This site on a bacterial NAD-binding protein posed a mixed chemical problem: a binder had to cover exposed hydrophobic side chains, satisfy the polar backbone of a loop, and accommodate charges of both signs on the surrounding helices. The binder here was a nanobody. All structures and outcomes below were computed, not measured.

Target sequence: MLDAITAHSVHVGGPSAGHTAKLINNLLCATHLQITGEALRVAQAAGLDPERVVDAVNAASGRSAVTEINLARWVLPGTFDSGFTLGLMARDVALAAQTATALGVDAPLVDDVNRTWQQTRDRLGAEADFNRMAQP

Starting nanobody: QVQLQESGGGLVQAGGSLRLSCVASGRIDDDYAHVWFRQAPGKERKFVAAIYDGETVYAESVKGRFTISRDNAKNTVHLQMNSLKPEDTAVYYCHSFRMLTYPDYWGKGTQVTVSS

In silico complex, binder last:
């Protein structure tokens, strides 16, 4: 009985349903930041103007809150002053990867994203703005 | 609508302490991140400390000297500043935002001046 309750403690003593939804949102945001940064570096290496690429993406299916909000507010202007840090986001990404493992979900992309976020936090410092993940 | 009010700034000698407070006038729940920034005259605003979901992060220049904390009952965030140095002189701003949405809020700032 108590062991079954302890197995469900992810639900009771660990993350709640609301906390898990927040964690999933932050995992998606972190993944979007990472892939957007990589995509912009590809575009720049191809000689494209990043602002024009972002405009095209925002008119198409590649659009996300990162491409519509984060790039314009913090990344392209180079301000990087949102106040949310690499350390805070890397913590949430690690929790998401741990949650996937605890639930028996095979999530190889989540594992790759987690590794990159840990490495980037270690390289740039936990106090750096989390939007630096999308820096081209 | 949320408004933030900073207090606790002032003039202090080097080596002294100050405790800044940031009181929110609107409803703020546990999903909010709270950040202190500071801005010295003629310089860009710099990150000082953040608290979110029980986790804290500090700028390297303040680690071990400053402590951010949250008092949920009073809807207040604190910055305890110890071992103050002249380079800590700045206007300190409180900043709060929710990670599930992006409405963000700023205080008007409180001056901290550290004399030698």
């Amino acid at each position: 009985m108590l062991d079954a309750i302890t197995a469900h403690s992810v639900h009771v003593g660990g993350p709640s349903a609301g906390h898990t939804a927040k964690l999933i949102n932050n995992l998606l945001c972190a993944t979007h930041l990472q892939i957007t940064g990589e995509a912009l570096r590809v575009a720049q290496a191809a000689g494209l103007d990043p602002e024009r690429v972002v405009d095209a993406v925002n008119a198409a299916s590649g659009r996300s809150a990162v491409t519509e909000i984060n790039l314009a507010r913090w990344v392209l202007p180079g301000t990087f002053d949102s106040g949310f840090t690499l350390g805070l986001m890397a913590r949430d990404v690690a929790l998401a990867a741990q949650t996937a493992t605890a639930l028996g979900v095979d999530a190889p992309l989540v594992d790759d994203v987690n590794r990159t976020w840990q490495q980037t936090r270690d390289r740039l410092g936990a106090e750096a703005d989390f939007n630096r993940m999308a820096q081209p | 609508q949320v408004q933030l009010q900073e207090s606790g700034g002032g003039l202090v000698q080097a080596g002294g302490s100050l405790r800044l407070s940031c009181v929110a006038s609107g409803r703020i729940d546990d999903d909010y991140a709270h950040v202190w920034f500071r801005q010295a005259p003629g310089k860009e605003r710099k990150f000082v400390a953040a608290i979110y979901d029980g986790e804290t992060v500090y700028a390297e220049s303040v680690k071990g000297r400053f402590t951010i904390s949250r008092d949920n009952a009073k809807n207040t965030v604190h910055l305890q500043m110890n071992s103050l140095k002249p380079e800590d002189t700045a206007v300190y701003y409180c900043h709060s935002f929710r990670m599930l949405t992006y409405p963000d809020y700023w205080g008007k700032g409180t001056q901290v001046t550290v004399s030698s």

Numbering runs sequentially along each chain, without an antibody scheme. Residues belong to the nanobody unless marked as the target's.

## Mutant 1: position 102

Tyr102→Asp replaced a CDR3 ring that rested on target Ile69. The mutation was predicted to be very harmful. No reliable pose emerged, perhaps because a carboxylate suited that hydrophobic neighbour poorly.

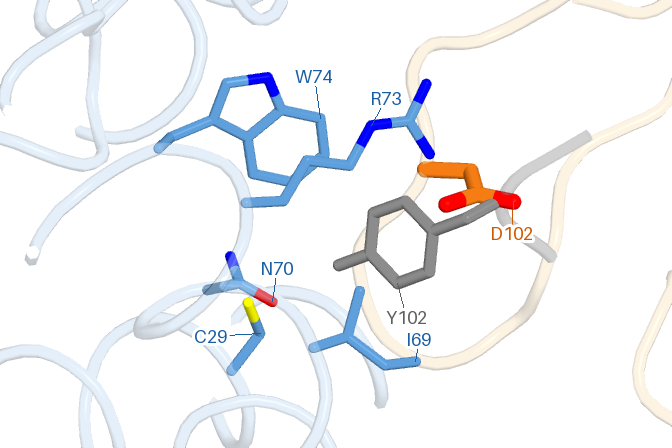
Tyr102→Asp near target Ile69, Asn70 and Arg73, with the old side chain gray, the new one orange and target residues blue. Dashes in these pictures mark polar contacts in a single prediction; a bond that most other predictions lack is treated as absent in the text.

## Mutant 2: positions 31, 52 and 53

Asp31→Gly/Tyr52→Arg/Asp53→Glu altered three partners of target Lys22: both aspartates formed salt bridges with it, and the tyrosine lay against it. The calculation strongly disfavored this mutant and could not place it confidently. Removing an acid and adding arginine beside a lysine may have spoiled the charge match.

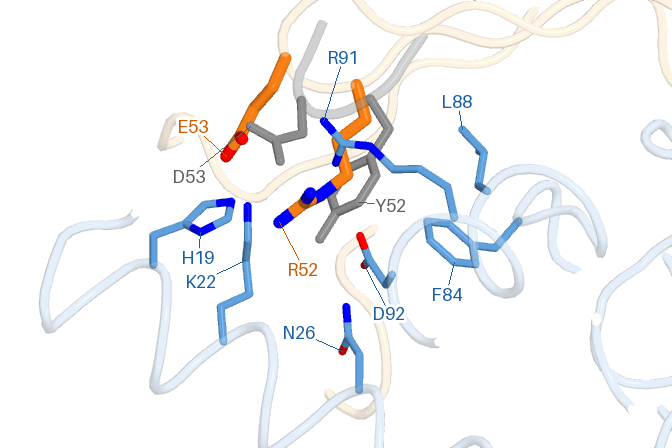
Tyr52→Arg/Asp53→Glu laid onto the earlier pose, near target Lys22, Phe84 and Arg91.

## Mutant 3: position 53

Asp53→Asn neutralized a CDR2 residue that paired with target Lys22 and Arg91 and hydrogen-bonded to target His19. Predicted binding was far weaker, with no dependable pose. Since asparagine is nearly the same size, the charge probably mattered.

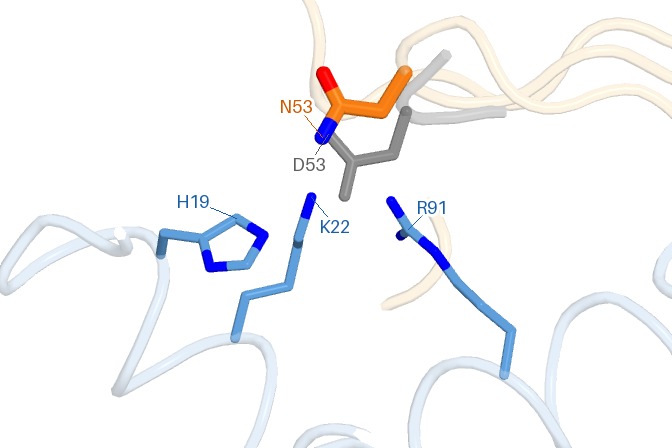
Asp53→Asn laid onto the earlier pose, near target His19, Lys22 and Arg91.

## Mutant 4: positions 52 and 59

Tyr52→His/Ala59→Thr changed two CDR2 residues. The tyrosine contacted target Lys22, Phe84 and Leu88 and hydrogen-bonded to target Asn26; the alanine grazed target Glu127. The modelled interaction got much weaker and the pose uncertain. Histidine may have been too short, though neither mutation was tested alone.

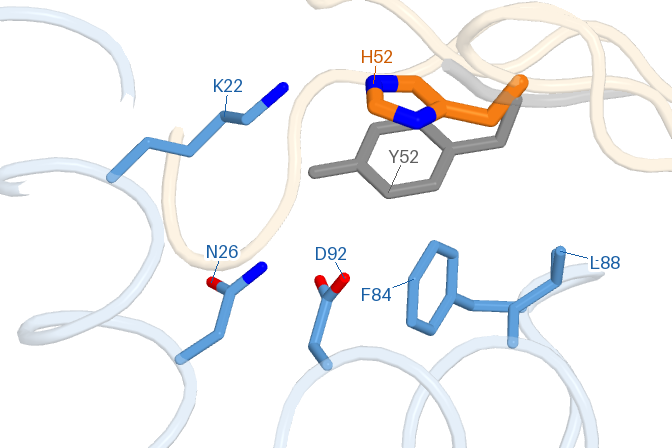
Tyr52→His laid onto the earlier pose, near target Asn26, Phe84 and Leu88.

## Mutant 5: positions 33 and 97

Ala33→Pro/Phe97→Arg involved a CDR1 alanine touching target Phe84 and a CDR3 ring covering target Ser82, Gly83 and Phe84. The calculation favored the pair, which became the current lead.

Pro33 still met target Phe84. Arg97 lay against target Trp74, despite the like charge of target Arg73, and hydrogen-bonded to the target Ser82 backbone, which His95 released. Proline may have stiffened CDR1, and arginine generally suits aromatic faces, but their contributions were not separated here.

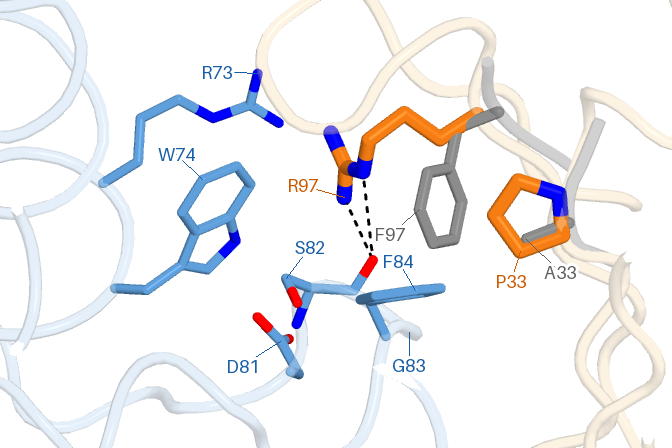
Ala33→Pro/Phe97→Arg with target Arg73, Trp74, Ser82 and Phe84.

## Mutant 6: positions 29, 34 and 58

Asp29→Ser/His34→Asn/Tyr58→Phe changed two CDR1 residues lacking stable target contacts and a tyrosine that brushed target Glu127. This mutant was predicted to bind more tightly and became the current lead.

The substituted residues gained no contacts, but new CDR1 contacts appeared nearby: Asp30 made a backbone hydrogen bond with target Lys22, while Tyr32 bonded to the target Ser82 backbone and leaned on target Phe84. This suggested an indirect effect on loop shape.

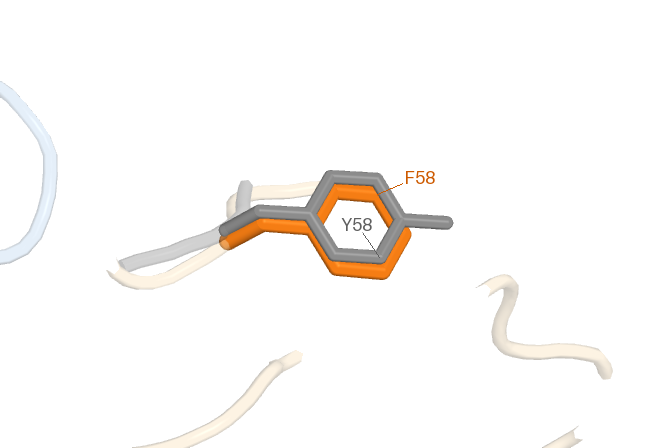
Tyr58→Phe, with no target residue near enough to draw.

## Mutant 7: positions 58 and 100

Phe58→Tyr/Leu100→Arg restored the tyrosine near target Glu127 and replaced a leucine nestled against target Asn70 and Trp74. The result was inferior by the score. Arg100 only skimmed target Ala65 and Trp74, so lost packing was a plausible cause.

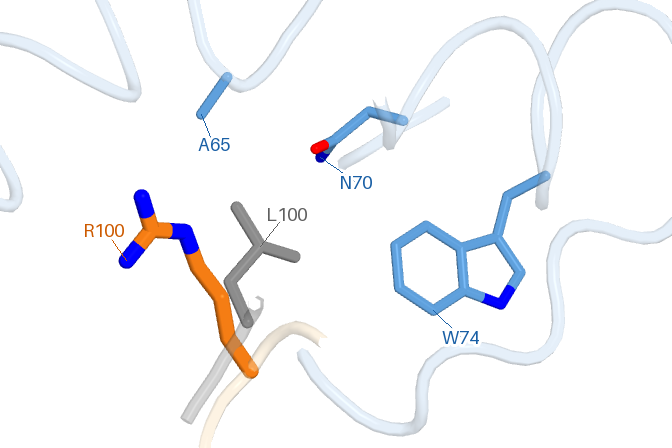
Leu100→Arg with target Ala65, Asn70 and Trp74.

## Mutant 8: positions 31, 33 and 104

Asp31→Val/Pro33→Ala/Asp104→Leu replaced the acids paired with target Lys22 and Arg73, plus a proline touching target Gly83, Phe84 and Leu88. The combination was predicted to be very harmful. The pose shifted, and both salt bridges and the Asp30 and Tyr32 contacts disappeared; any of these losses could have contributed.

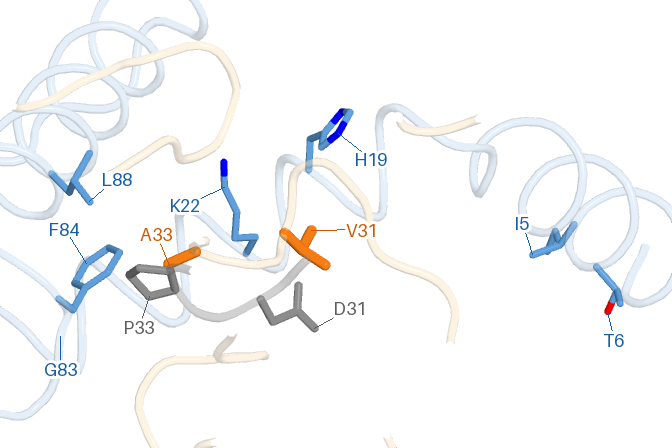
Asp31→Val/Pro33→Ala with target Lys22, Phe84 and Leu88.

## Mutant 9: positions 33, 97 and 99

Pro33→Leu/Arg97→Trp/Met99→Asn changed that proline, the arginine on target Trp74, and a methionine scarcely reaching target Ala4. The calculation strongly disfavored it. Trp97 contacted target Trp74, Ser82, Phe84 and Phe130, yet Asp30 and Tyr32 disengaged. Broader CDR3 packing apparently could not compensate.

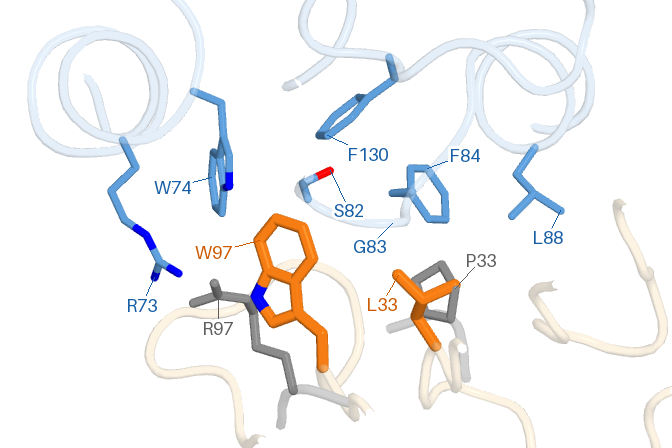
Pro33→Leu/Arg97→Trp with target Trp74, Phe84 and Phe130.

## Mutant 10: positions 95 and 97

His95→Arg/Arg97→Tyr moved the arginine from beside target Trp74 to a position that grazed target Ser82. Modelled binding weakened greatly. Arg95 found no lasting partner, Tyr97 met target Ser82, and the Asp30 and Tyr32 contacts vanished. The arginine's location seemed to matter more than net charge.

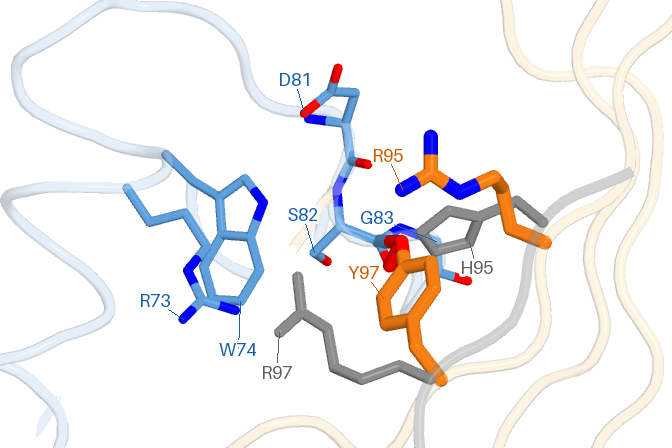
His95→Arg/Arg97→Tyr with target Trp74, Asp81 and Ser82.

## Mutant 11: position 97

Arg97→Thr shortened the side chain on target Trp74. It was far inferior by the score. Thr97 merely brushed target Ser82, Tyr32 lost its contacts, and Pro33 left target Leu88. Arginine therefore probably helped seat CDR1 as well.

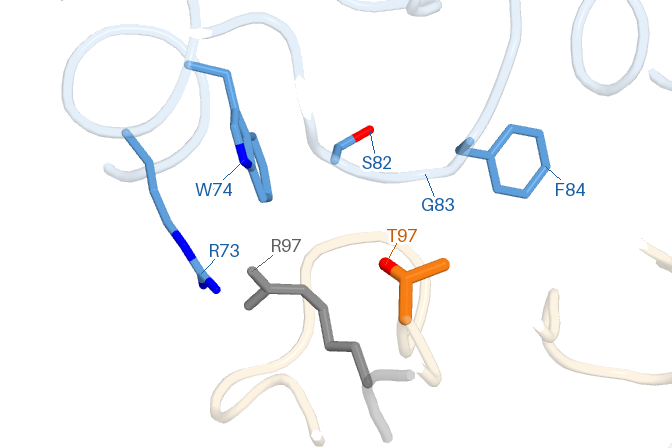
Arg97→Thr with target Arg73, Trp74 and Ser82.

## Mutant 12: position 33

Pro33→Ile exchanged only the proline on target Gly83, Phe84 and Leu88. The mutant was predicted to bind much more weakly. Isoleucine still reached the latter two, but Asp30 and Tyr32 let go, suggesting that proline's backbone constraint mattered beyond its hydrophobic surface.

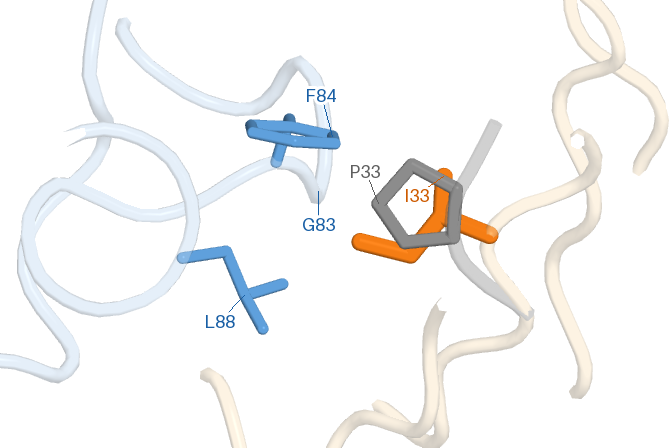
Pro33→Ile with target Gly83, Phe84 and Leu88.

## Mutant 13: positions 52 and 97

Tyr52→Phe/Arg97→Gln replaced a tyrosine then hydrogen-bonded to target Asn26 and Asp92, and the arginine on target Trp74. The calculation heavily disfavored the pair and yielded no trustworthy pose. Because losing Arg97 alone had been costly, the hydroxyl's importance remained unclear.

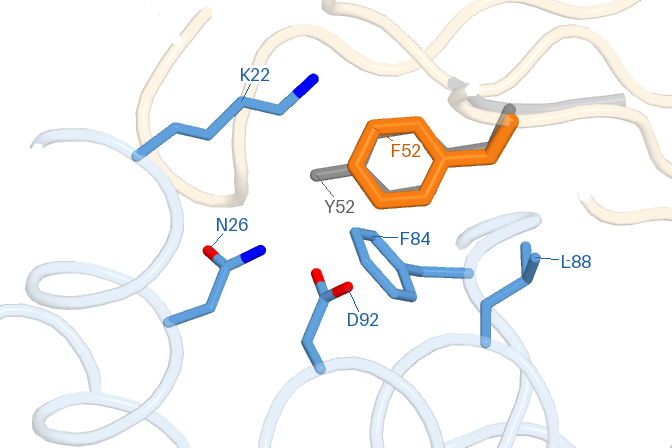
Tyr52→Phe with target Asn26, Phe84 and Asp92.

## Mutant 14: positions 33, 52 and 100

Pro33→Ile/Tyr52→Lys/Leu100→Tyr changed two residues covering target Phe84 and Leu88, and the leucine on target Asn70 and Trp74. The modelled interaction got far weaker. Lys52 paired with target Asp92 and Tyr100 reached target Cys29, but the Asp30 and Tyr32 contacts were lost. Ile33 alone could have explained that loss.

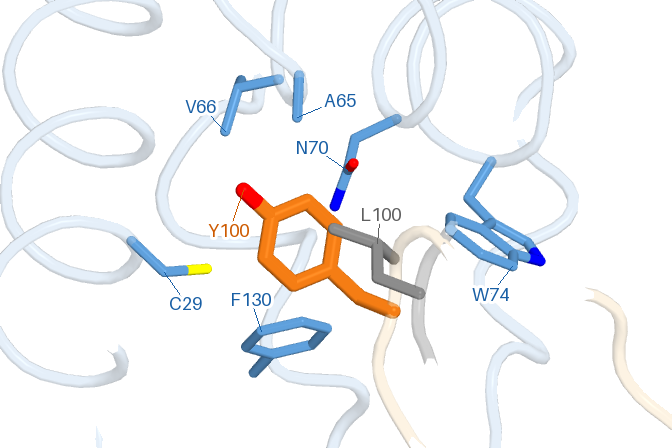
Leu100→Tyr with target Cys29, Asn70 and Trp74.

## Mutant 15: position 28

Ile28→Leu altered a CDR1 residue with no persistent target contact. It was predicted to be helpful and joined the current lead. Leu28 made no steady contact either, so the contacts did not explain the gain.

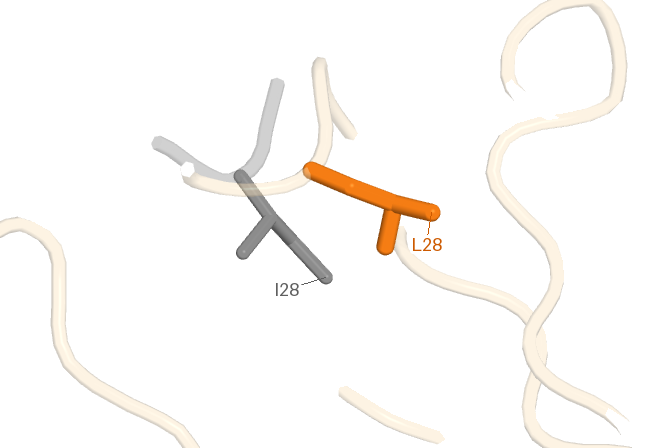
Ile28→Leu, with no target residue close enough to show.

## Mutant 16: position 33

Pro33→Asp put a charge where proline lay against target Phe84 and Leu88. It was far inferior by the score. Asp33 formed a salt bridge with target Lys22, but the pose moved and Asp30 and Tyr32 lost hydrogen bonds, again suggesting that proline organized the loop.

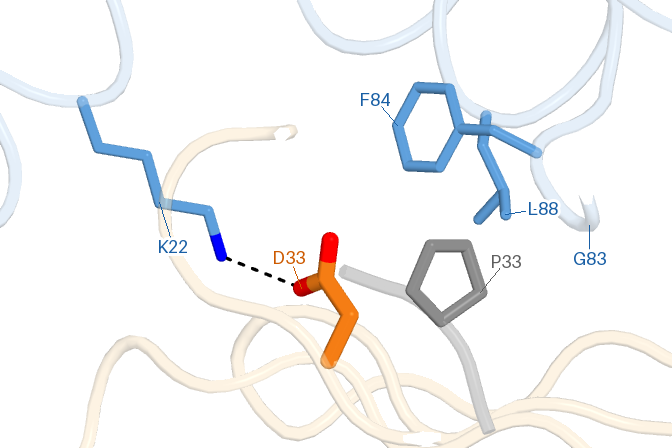
Pro33→Asp with target Lys22, Phe84 and Leu88.

## Mutant 17: positions 59 and 98

Ala59→Ser/Arg98→Glu changed an alanine skimming target Glu127 and an arginine paired with target Asp3. Predicted binding weakened. Ser59 stayed marginal, Glu98 had no stable partner, and Asp30 and Tyr32 lost hydrogen bonds. Charge reversal beside an acid was the likelier cause.

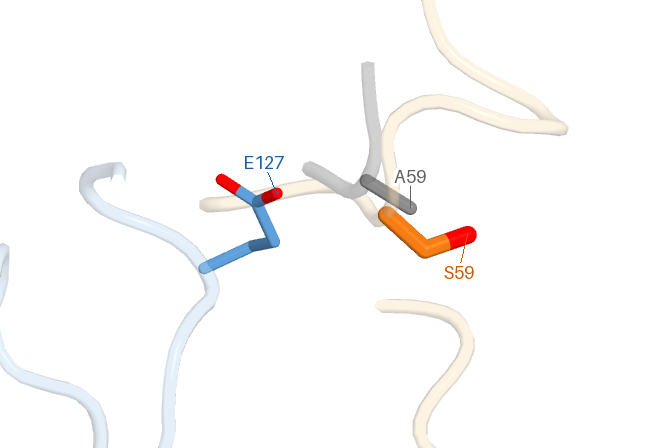
Ala59→Ser with target Glu127.

## Mutant 18: positions 31 and 50

Asp31→Val/Ala50→Tyr replaced an aspartate now beside target Leu2 and Asp3, and an alanine just reaching target Gly83 and Leu88. The pair was predicted to be very harmful, leaving no credible pose. Tyrosine may have crowded the interface, though its effect was not isolated.

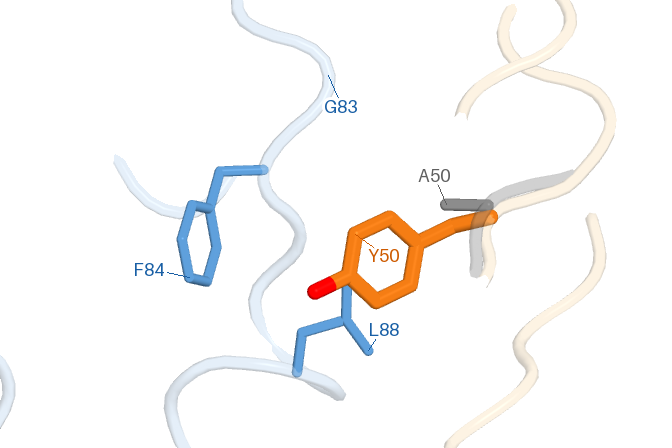
Ala50→Tyr laid onto the earlier pose, near target Gly83, Phe84 and Leu88.

## What the predictions favored

Mutant 15 was the best design, far superior to the start by the score. It carried Ile28→Leu/Asp29→Ser/Ala33→Pro/His34→Asn/Tyr58→Phe/Phe97→Arg.

Final sequence: QVQLQESGGGLVQAGGSLRLSCVASGRLSDDYPNVWFRQAPGKERKFVAAIYDGETVFAESVKGRFTISRDNAKNTVHLQMNSLKPEDTAVYYCHSRRMLTYPDYWGKGTQVTVSS

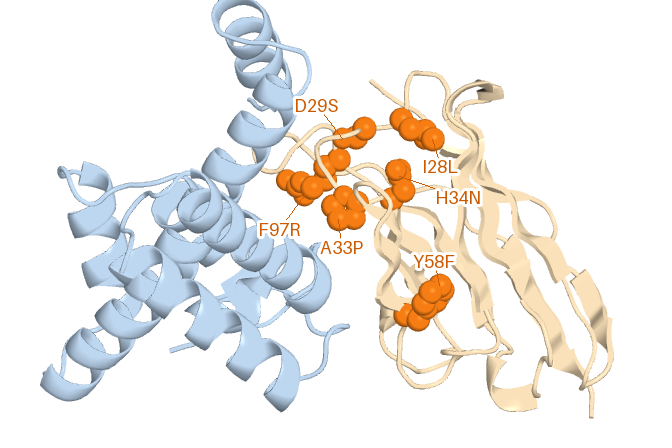
The final complex, with the target pale blue, the nanobody pale orange and mutated side chains as orange spheres.

The predictions favored covering target Phe84 and Leu88 with a rigid Pro33 and an aromatic Tyr52, alongside Tyr32 hydrogen-bonded to target Ser82. Val35, Phe37, Phe47 and Val57 added packing but were never varied. Around target Trp74, the preferred residues were a long Arg97 and a hydrophobic Leu100.

Complementary charges completed the modelled interface: Asp53 with target Arg91, Arg98 with target Asp3, and Asp104 with target Arg73, although only Asp53 was tested alone. The calculations argued against replacing Pro33 or Arg97, neutralizing Asp53, placing an acid at 102 and, less certainly, adding bulk at 50. New contacts did not rescue mutants that loosened CDR1, whereas some mutations with little or no target contact were predicted to help.